The target is a helix-turn-helix domain-containing protein from Staphylococcus.

Target sequence: MTKRKNRDLIKFGSIVREHRMNLSLKKDTRSYFLDDRVRQGLIEYEDLSVKTLTNIENGYNLPSLSTLKILSTALEIDFFQLLADVYDYIPRQ

Starting nanobody, numbered sequentially along the chain: QVQLVESGGGLVQAGGSLRLACIASGRTFSIEYYAWFRQAPGKEREFVAAISWRINTGYYGESVKGRFTISRDNAKNTVYLQMNRLKPEDTAVYFCAASTLSGGRVQNPDLFDFWGQGTQVTVSS

Co-folded model of the target and the binder:
């Protein structure tokens, strides 16, 4: 992974984490977030794992478009707005 | 160093409007969040609003949603708080704050390392 791609994915992940951390949930953990979103009917248990969310937030993986759609629903943000938020940090390679 | 200077406070009648400004100077390139907090006498400091500088997204406390708007002017390193339909309960000292920490919970005052001295807002009945 190039230095630029690594920096971009870290910034991408920090934006996802910002949106999660500011949902005003009772706990800040990713497992609580995912459990809560399933309870609210926003996602299914199979849609997104704690491991996948962790890797995205820490900048190890670029999510697929399908995963990004699931994230927008889980984060209660318009998909196109979430895409605009992360646009500059999508690696070109 | 980051220095934050608030302005725009004052006395206003209920139902009125005020616009607060926070001018940032110093090493502002690393600032991820600016926020407004307020504190009335004898009460805990309360989150009002925050702006994520990178994505230009505003976050609001429940008591001010729909009445207050946070915005920015990048060229002037200035953050604004437009306060509409003011109530006596909005009376407080309003503080500008800034943080360099990404991915944080903006309602938590511990996220913020830099604080202004505050500006008084008084809303009369």
């Amino acid at each position: 992974m190039t230095k630029r791609k690594n920096r971009d994915l870290i910034k991408f992940g920090s934006i996802v984490r910002e949106h999660r951390m500011n949902l005003s949930l009772k706990k800040d953990t990713r497992s609580y977030f995912l459990d809560d979103r399933v309870r609210q009917g926003l996602i299914e248990y199979e849609d997104l794992s704690v491991k996948t969310l962790t890797n995205i937030e820490n900048g190890y993986n670029l999510p697929s478009l399908s995963t990004l759609k699931i994230l927008s629903t889980a984060l209660e943000i318009d998909f196109f707005q979430l895409l605009a938020d992360v646009y500059d940090y999508i690696p070109r390679q | 160093q980051v220095q934050l200077v608030e302005s725009g406070g004052g006395l206003v009648q209920a139902g009125g409007s005020l616009r607060l400004a926070c001018i940032a100077s110093g090493r502002t390139f690393s600032i991820e969040y600016y926020a407004w907090f307020r504190q009335a006498p004898g009460k805990e400091r309360e989150f009002v609003a925050a702006i994520s500088w990178r994505i230009n997204t505003g976050y609001y406390g429940e008591s001010v949603k729909g009445r207050f708007t946070i915005s920015r002017d990048n060229a002037k390193n200035t953050v604004y708080l437009q306060m509409n339909r003011l109530k006596p309960e909005d009376t407080a000292v309003y503080f500008c704050a800034a943080s360099t920490l990404s991915g944080g919970r903006v309602q938590n005052p511990d996220l913020f390392d830099f604080w202004g001295q505050g500006t008084q807002v008084t809303v009369s009945s």

All structures and outcomes here were computed, and no affinity was measured.

## Variant 1: V106S

Binder V106, in CDR3, lay against target N22 and hydrogen-bonded to it through the backbone. All told, the V106S variant was predicted to bind much more weakly than the starting design, which remained the incumbent. No reliable pose emerged. Serine retains the backbone groups, so valine's shape probably mattered.

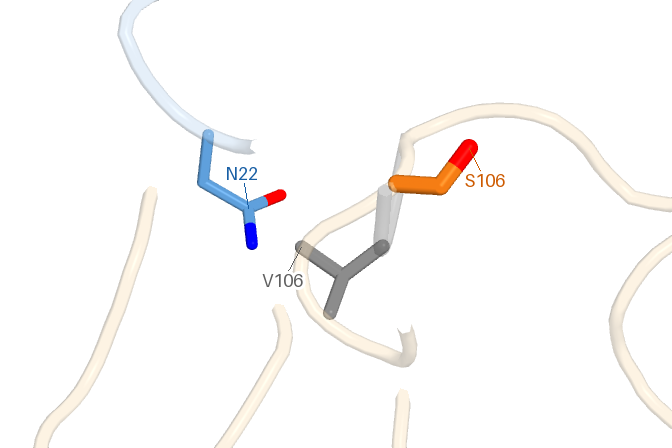
V106S beside target N22 on the incumbent's pose, with the old side chain gray, the new one orange and target residues blue. Each close-up shows one of several predicted models, with close polar atoms joined by dashes; the text counts only contacts that most of the models share.

## Variant 2: I55E

In CDR2, I55 rested against target I15 and D85. One would expect the I55E variant to bind far more weakly than the incumbent. It could not be placed with confidence, plausibly because it put a carboxylate beside hydrophobic I15 and acidic D85.

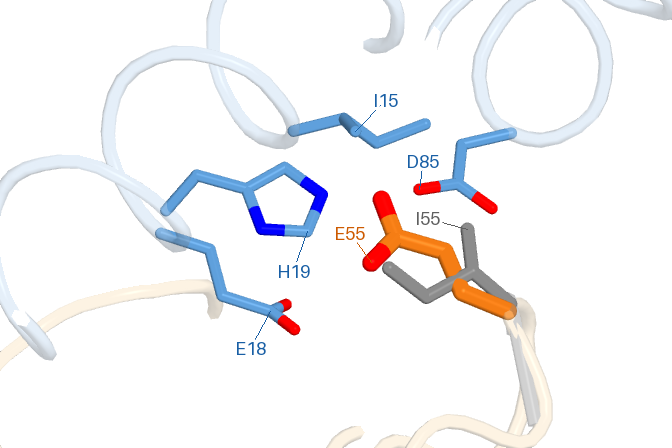
I55E on the incumbent's pose, with target I15, E18, H19 and D85.

## Variant 3: S52D

S52, also in CDR2, hydrogen-bonded to target E18. Summary for S52D: a large predicted setback. The binding mode became uncertain. Aspartate would replace a hydroxyl donor with a negative charge, which the glutamate should repel.

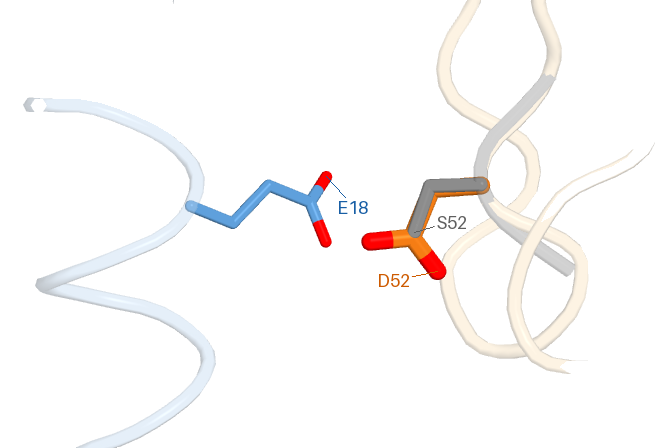
S52D on the incumbent's pose, beside target E18.

## Variant 4: Y33S, R54S, G103S, G104T

CDR1's Y33 leaned on target E18 and hydrogen-bonded to it, while CDR2's R54 touched Y89 and the like-charged K11. In CDR3, G103 grazed target S14, R17, E18 and M21, and G104's backbone bonded to N22. Together, these replacements produced much looser predicted binding, without a dependable pose. Losing the tyrosine or crowding the glycine positions could each have been responsible.

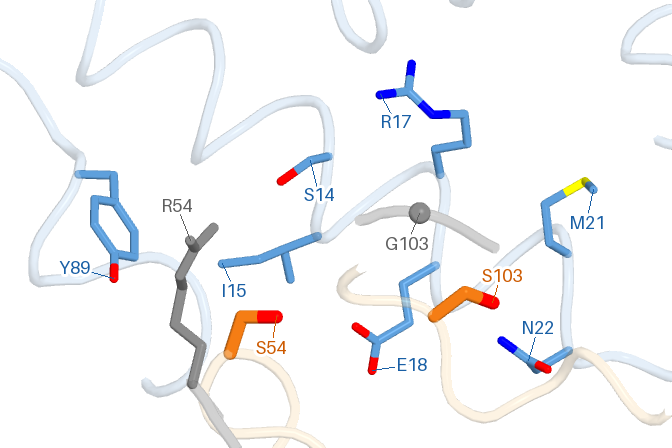
R54S and G103S on the incumbent's pose, with target S14, I15, R17, E18, M21, N22 and Y89.

## Variant 5: V106I

This replacement added one carbon to the binder valine lying against target N22. All told, the V106I variant was predicted to bind far more weakly. Its placement was unresolved. With both serine and isoleucine faring badly, the position seemed to need valine's particular size as well as its nonpolar character.

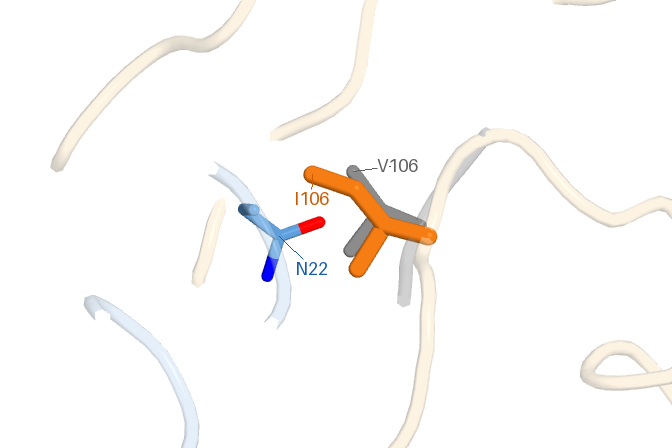
V106I on the incumbent's pose, next to target N22.

## Variant 6: Q107H, D110E, L111G

Of these CDR3 residues, Q107 hydrogen-bonded to target S24, whereas D110 and L111 made no lasting contact. One would expect this variant to bind much more weakly than the incumbent. No convincing complex formed. The S24 bond may have been lost, or glycine may have loosened the loop, but the effects could not be separated.

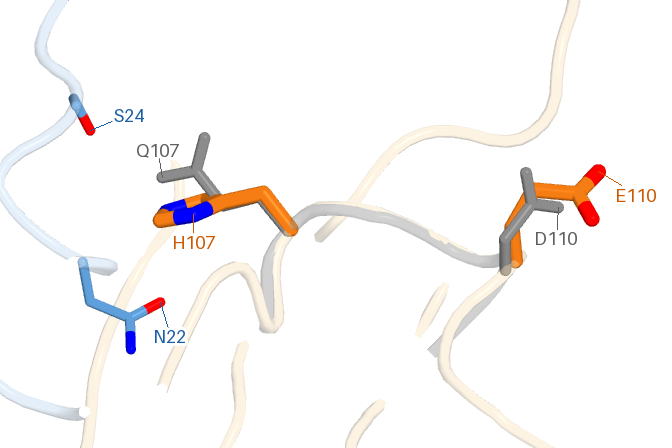
Q107H and D110E on the incumbent's pose, with target N22 and S24.

## Variant 7: S102L

S102, in CDR3, only brushed target S14. Summary for S102L: a predicted improvement, and the new incumbent. Leucine settled against S14, although binder V106 lost its packing against target N22. The larger nonpolar side chain probably covered helix surface that serine had left open.

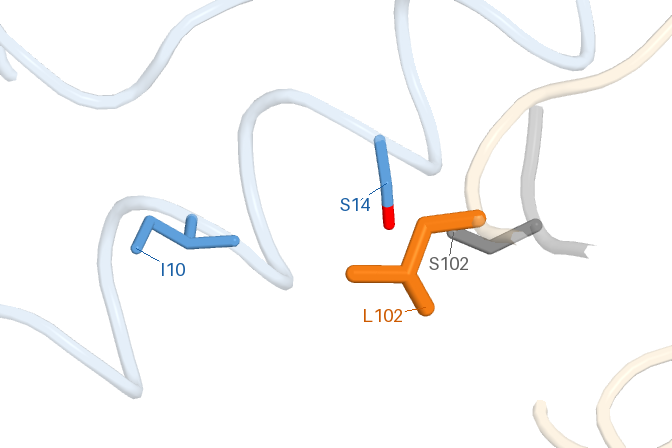
S102L with target I10 and S14.

## Variant 8: Y59F

CDR2's Y59 lay against target E18 and N22 and hydrogen-bonded to E18. Y59F, compared with the incumbent, produced far looser predicted binding and no trustworthy pose. Phenylalanine lacks only the hydroxyl, which strongly suggested that the bond to E18 mattered and the ring alone was insufficient.

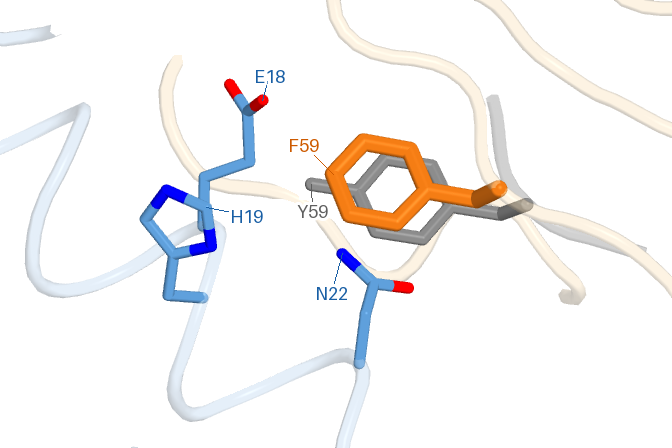
Y59F with target E18, H19 and N22.

## Variant 9: R54L

In the incumbent, R54 touched target K11 and I15 and hydrogen-bonded to S14. All told, the R54L variant was predicted to bind more strongly, and it became the incumbent. Leucine nestled against K11, I15 and Y89. Binder E32 also gained a salt bridge to K11, and binder I55 reached target E18. Removing a positive charge near the lysine while keeping nonpolar contact apparently outweighed the lost hydrogen bond.

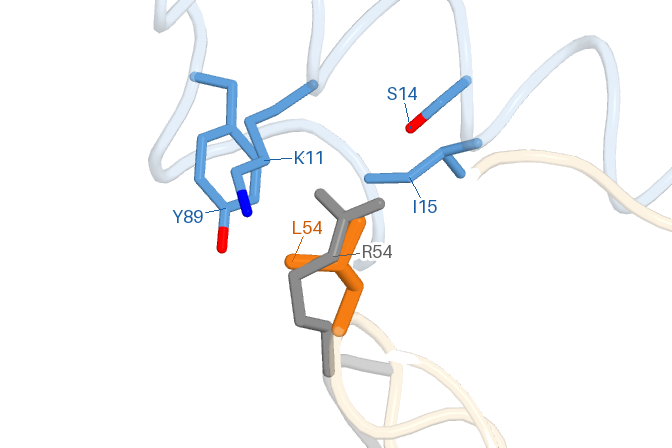
R54L among target K11, S14, I15 and Y89.

## Variant 10: I31T, E32N, L101Q

CDR1's E32 formed the salt bridge to target K11, while its neighbour I31 and CDR3's L101 had no persistent contacts. One would expect this variant to bind more tightly than the incumbent, which it replaced. None of the new residues engaged the target consistently, so the contacts did not explain the gain. The salt bridge, at least, appeared dispensable.

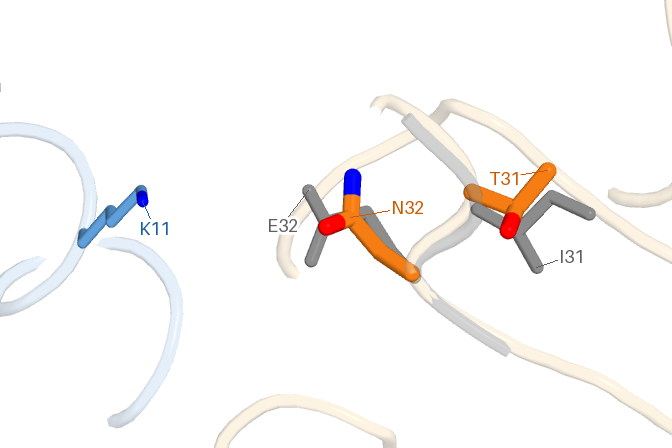
E32N and I31T, with target K11.

## Variant 11: T31I, Q101R, D110E

These replacements restored isoleucine at binder position 31 and changed two CDR3 residues, all at sites without stable target contact. Summary for the trio: a predicted setback, leaving the incumbent in place. The new side chains also stayed clear of the target, so the contacts offered no explanation.

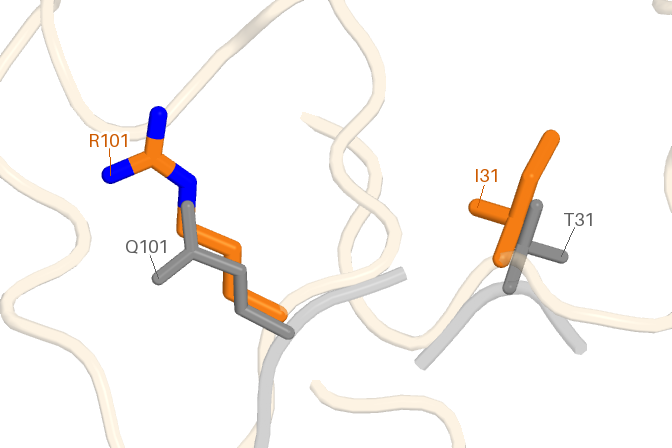
T31I and Q101R, with no target residue near enough to be drawn.

## Variant 12: T57K, Q107A, D110G, F112Y

Neither T57 in CDR2 nor Q107, D110 and F112 in CDR3 held a regular target contact in the incumbent. The four replacements produced tighter predicted binding and were carried forward. K57 lay against target H19, binder G103 gained a backbone hydrogen bond to target R17, and V106 recovered its packing against N22. Lysine's reach and a resettled CDR3 may both have helped, though no replacement was tested alone.

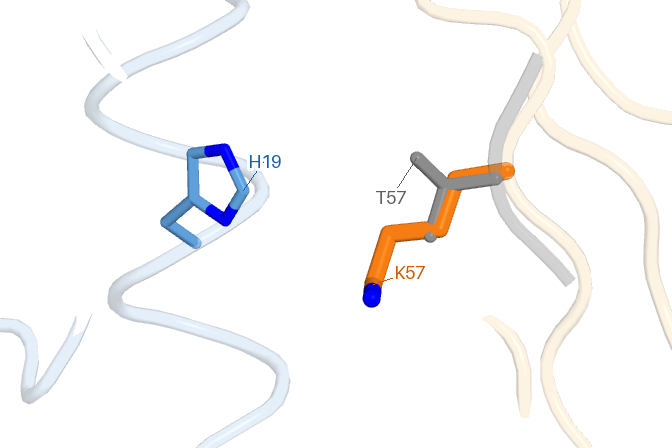
T57K beside target H19.

## Variant 13: Y33N, I55V, Y59H, L102N

Binder Y33 and Y59 hydrogen-bonded to target E18, and I55 touched I15, E18 and D85. L102 rested on target S14, with its backbone now bonded to R17. All told, this variant was predicted to bind far more weakly than the incumbent. It found no well-defined pose, perhaps because both tyrosine hydroxyls disappeared along with some nonpolar bulk.

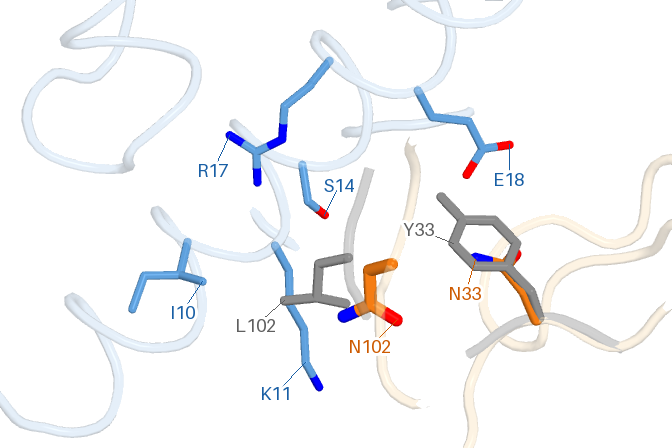
L102N and Y33N on the incumbent's pose, with target I10, K11, S14, R17 and E18.

## Variant 14: Y33D, L54F, I55F, L102S

These replacements altered Y33 at target E18, L102 at S14, and the L54 and I55 pair flanking target I15. One would expect the variant to bind much more weakly than the incumbent. It adopted a different pose, with D33 near the like-charged E18 and S102 just skimming I10 and S14. F54 met target I15, E18 and D85, F55 met E18, H19 and N22, and both bonded to E18 through their backbones. Charge repulsion and the bulkier rings may have displaced the binder.

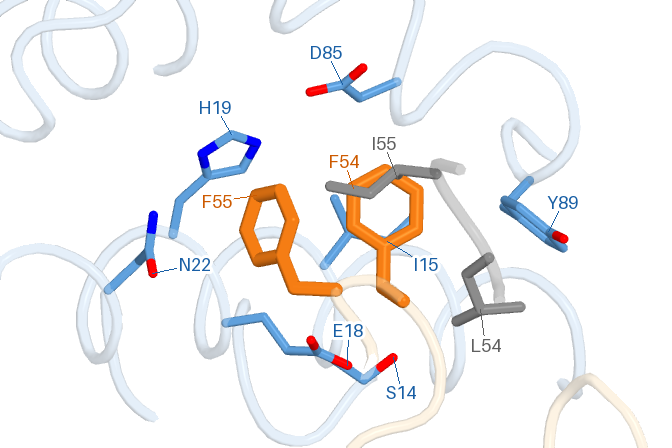
L54F and I55F with target S14, I15, E18, H19, N22, D85 and Y89.

## Variant 15: Y33G, Y59R, L102E, R105I

Alongside the tyrosines at target E18 and the leucine at S14, this variant changed CDR3's R105, which lay on target M21 and formed a salt bridge with D28. Summary for these replacements: a large predicted setback. No credible pose remained. Arginine at 59 could in principle pair with E18, but any benefit was evidently too small to offset the combined losses.

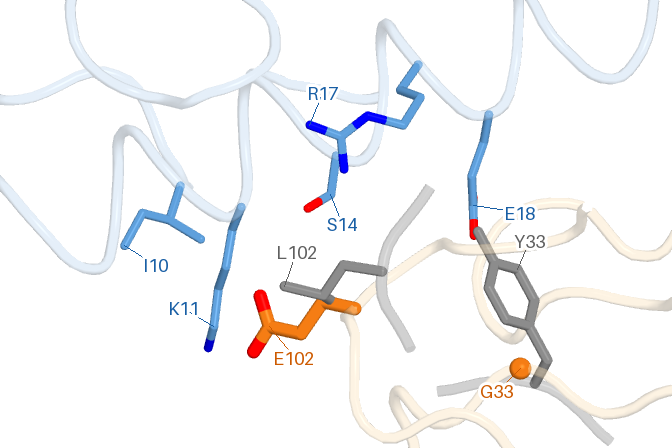
L102E and Y33G with target I10, K11, S14, R17 and E18.

## Variant 16: S52G, Y59Q, L102I

Binder S52 and Y59 both hydrogen-bonded to target E18, while L102 contacted S14 and R17. Replacing them produced far looser predicted binding than the incumbent's, with the docking left in doubt. Losing the hydroxyls around E18 was a likely cause, although isoleucine's branching next to the backbone could also have disturbed CDR3.

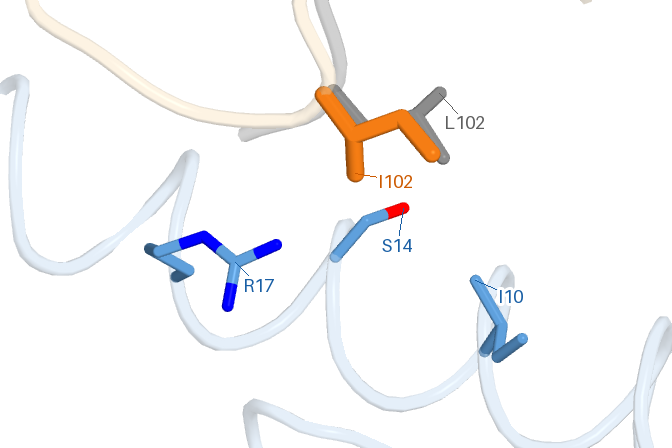
L102I on the incumbent's pose, with target I10, S14 and R17.

## Variant 17: R105S

Here the binder arginine spanning target M21 and D28 was replaced alone. All told, the R105S variant was predicted to bind much more weakly. It could not be positioned reliably. Serine has neither the length to cover the methionine nor the charge to pair with the aspartate, and either loss could have mattered.

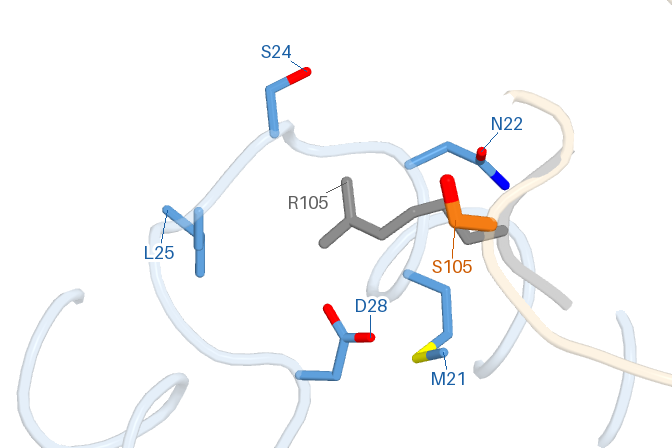
R105S on the incumbent's pose, with target M21, N22, S24, L25 and D28.

## Variant 18: S52N, L54W, L102I

S52 bonded to target E18, L54 fitted against K11, I15 and Y89, and L102 contacted S14 and R17. One would expect this variant to bind far more weakly than the incumbent. It had no secure pose. Tryptophan may have been too large, or asparagine poorly shaped for the E18 bond, and L102I again went untested alone.

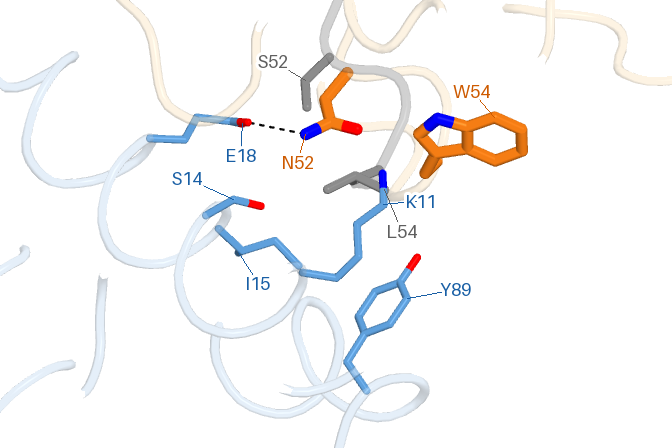
L54W and S52N on the incumbent's pose, with target K11, S14, I15, E18 and Y89.

## The resulting design

Variant 12 was the best overall, with a confidently modelled interface and far stronger predicted binding than the start. It carried I31T, E32N, R54L, T57K, L101Q, S102L, Q107A, D110G and F112Y.

Final sequence: QVQLVESGGGLVQAGGSLRLACIASGRTFSTNYYAWFRQAPGKEREFVAAISWLINKGYYGESVKGRFTISRDNAKNTVYLQMNRLKPEDTAVYFCAASTQLGGRVANPGLYDFWGQGTQVTVSS

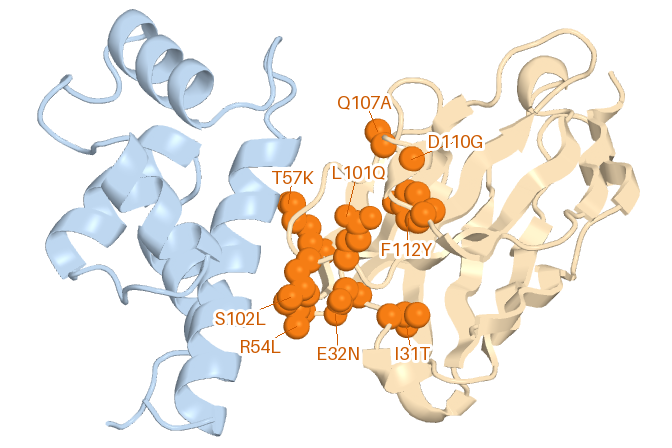
The final complex, with the target pale blue, the binder pale orange and side chains differing from the start as orange spheres.

## What the target wanted

The predictions favored a binder lying along the target helix from I10 to N22, surrounding E18 with hydroxyls from Y33, S52 and Y59. Single replacements supported S52 and Y59, whereas Y33 was only changed in combination. Medium-sized aliphatic side chains were preferred nearby: L54 against target K11, I15 and Y89, I55 against I15, E18 and D85, and L102 against S14. Binder K57 added contact with H19, though its own contribution was not isolated.

In CDR3, the predictions favored a long, positive R105 across target M21 and D28, and valine at 106 against N22. Backbone hydrogen bonds ran from L102 and G103 to target R17, and from G104 and V106 to N22, which argued for preserving the loop's shape.

The predictions disfavored acidic side chains near target E18 or D85, arginine beside K11, removing the Y59 hydroxyl, shortening R105, and either serine or isoleucine at 106. Large aromatics at binder positions 54 and 55 also fared poorly, though only alongside other replacements.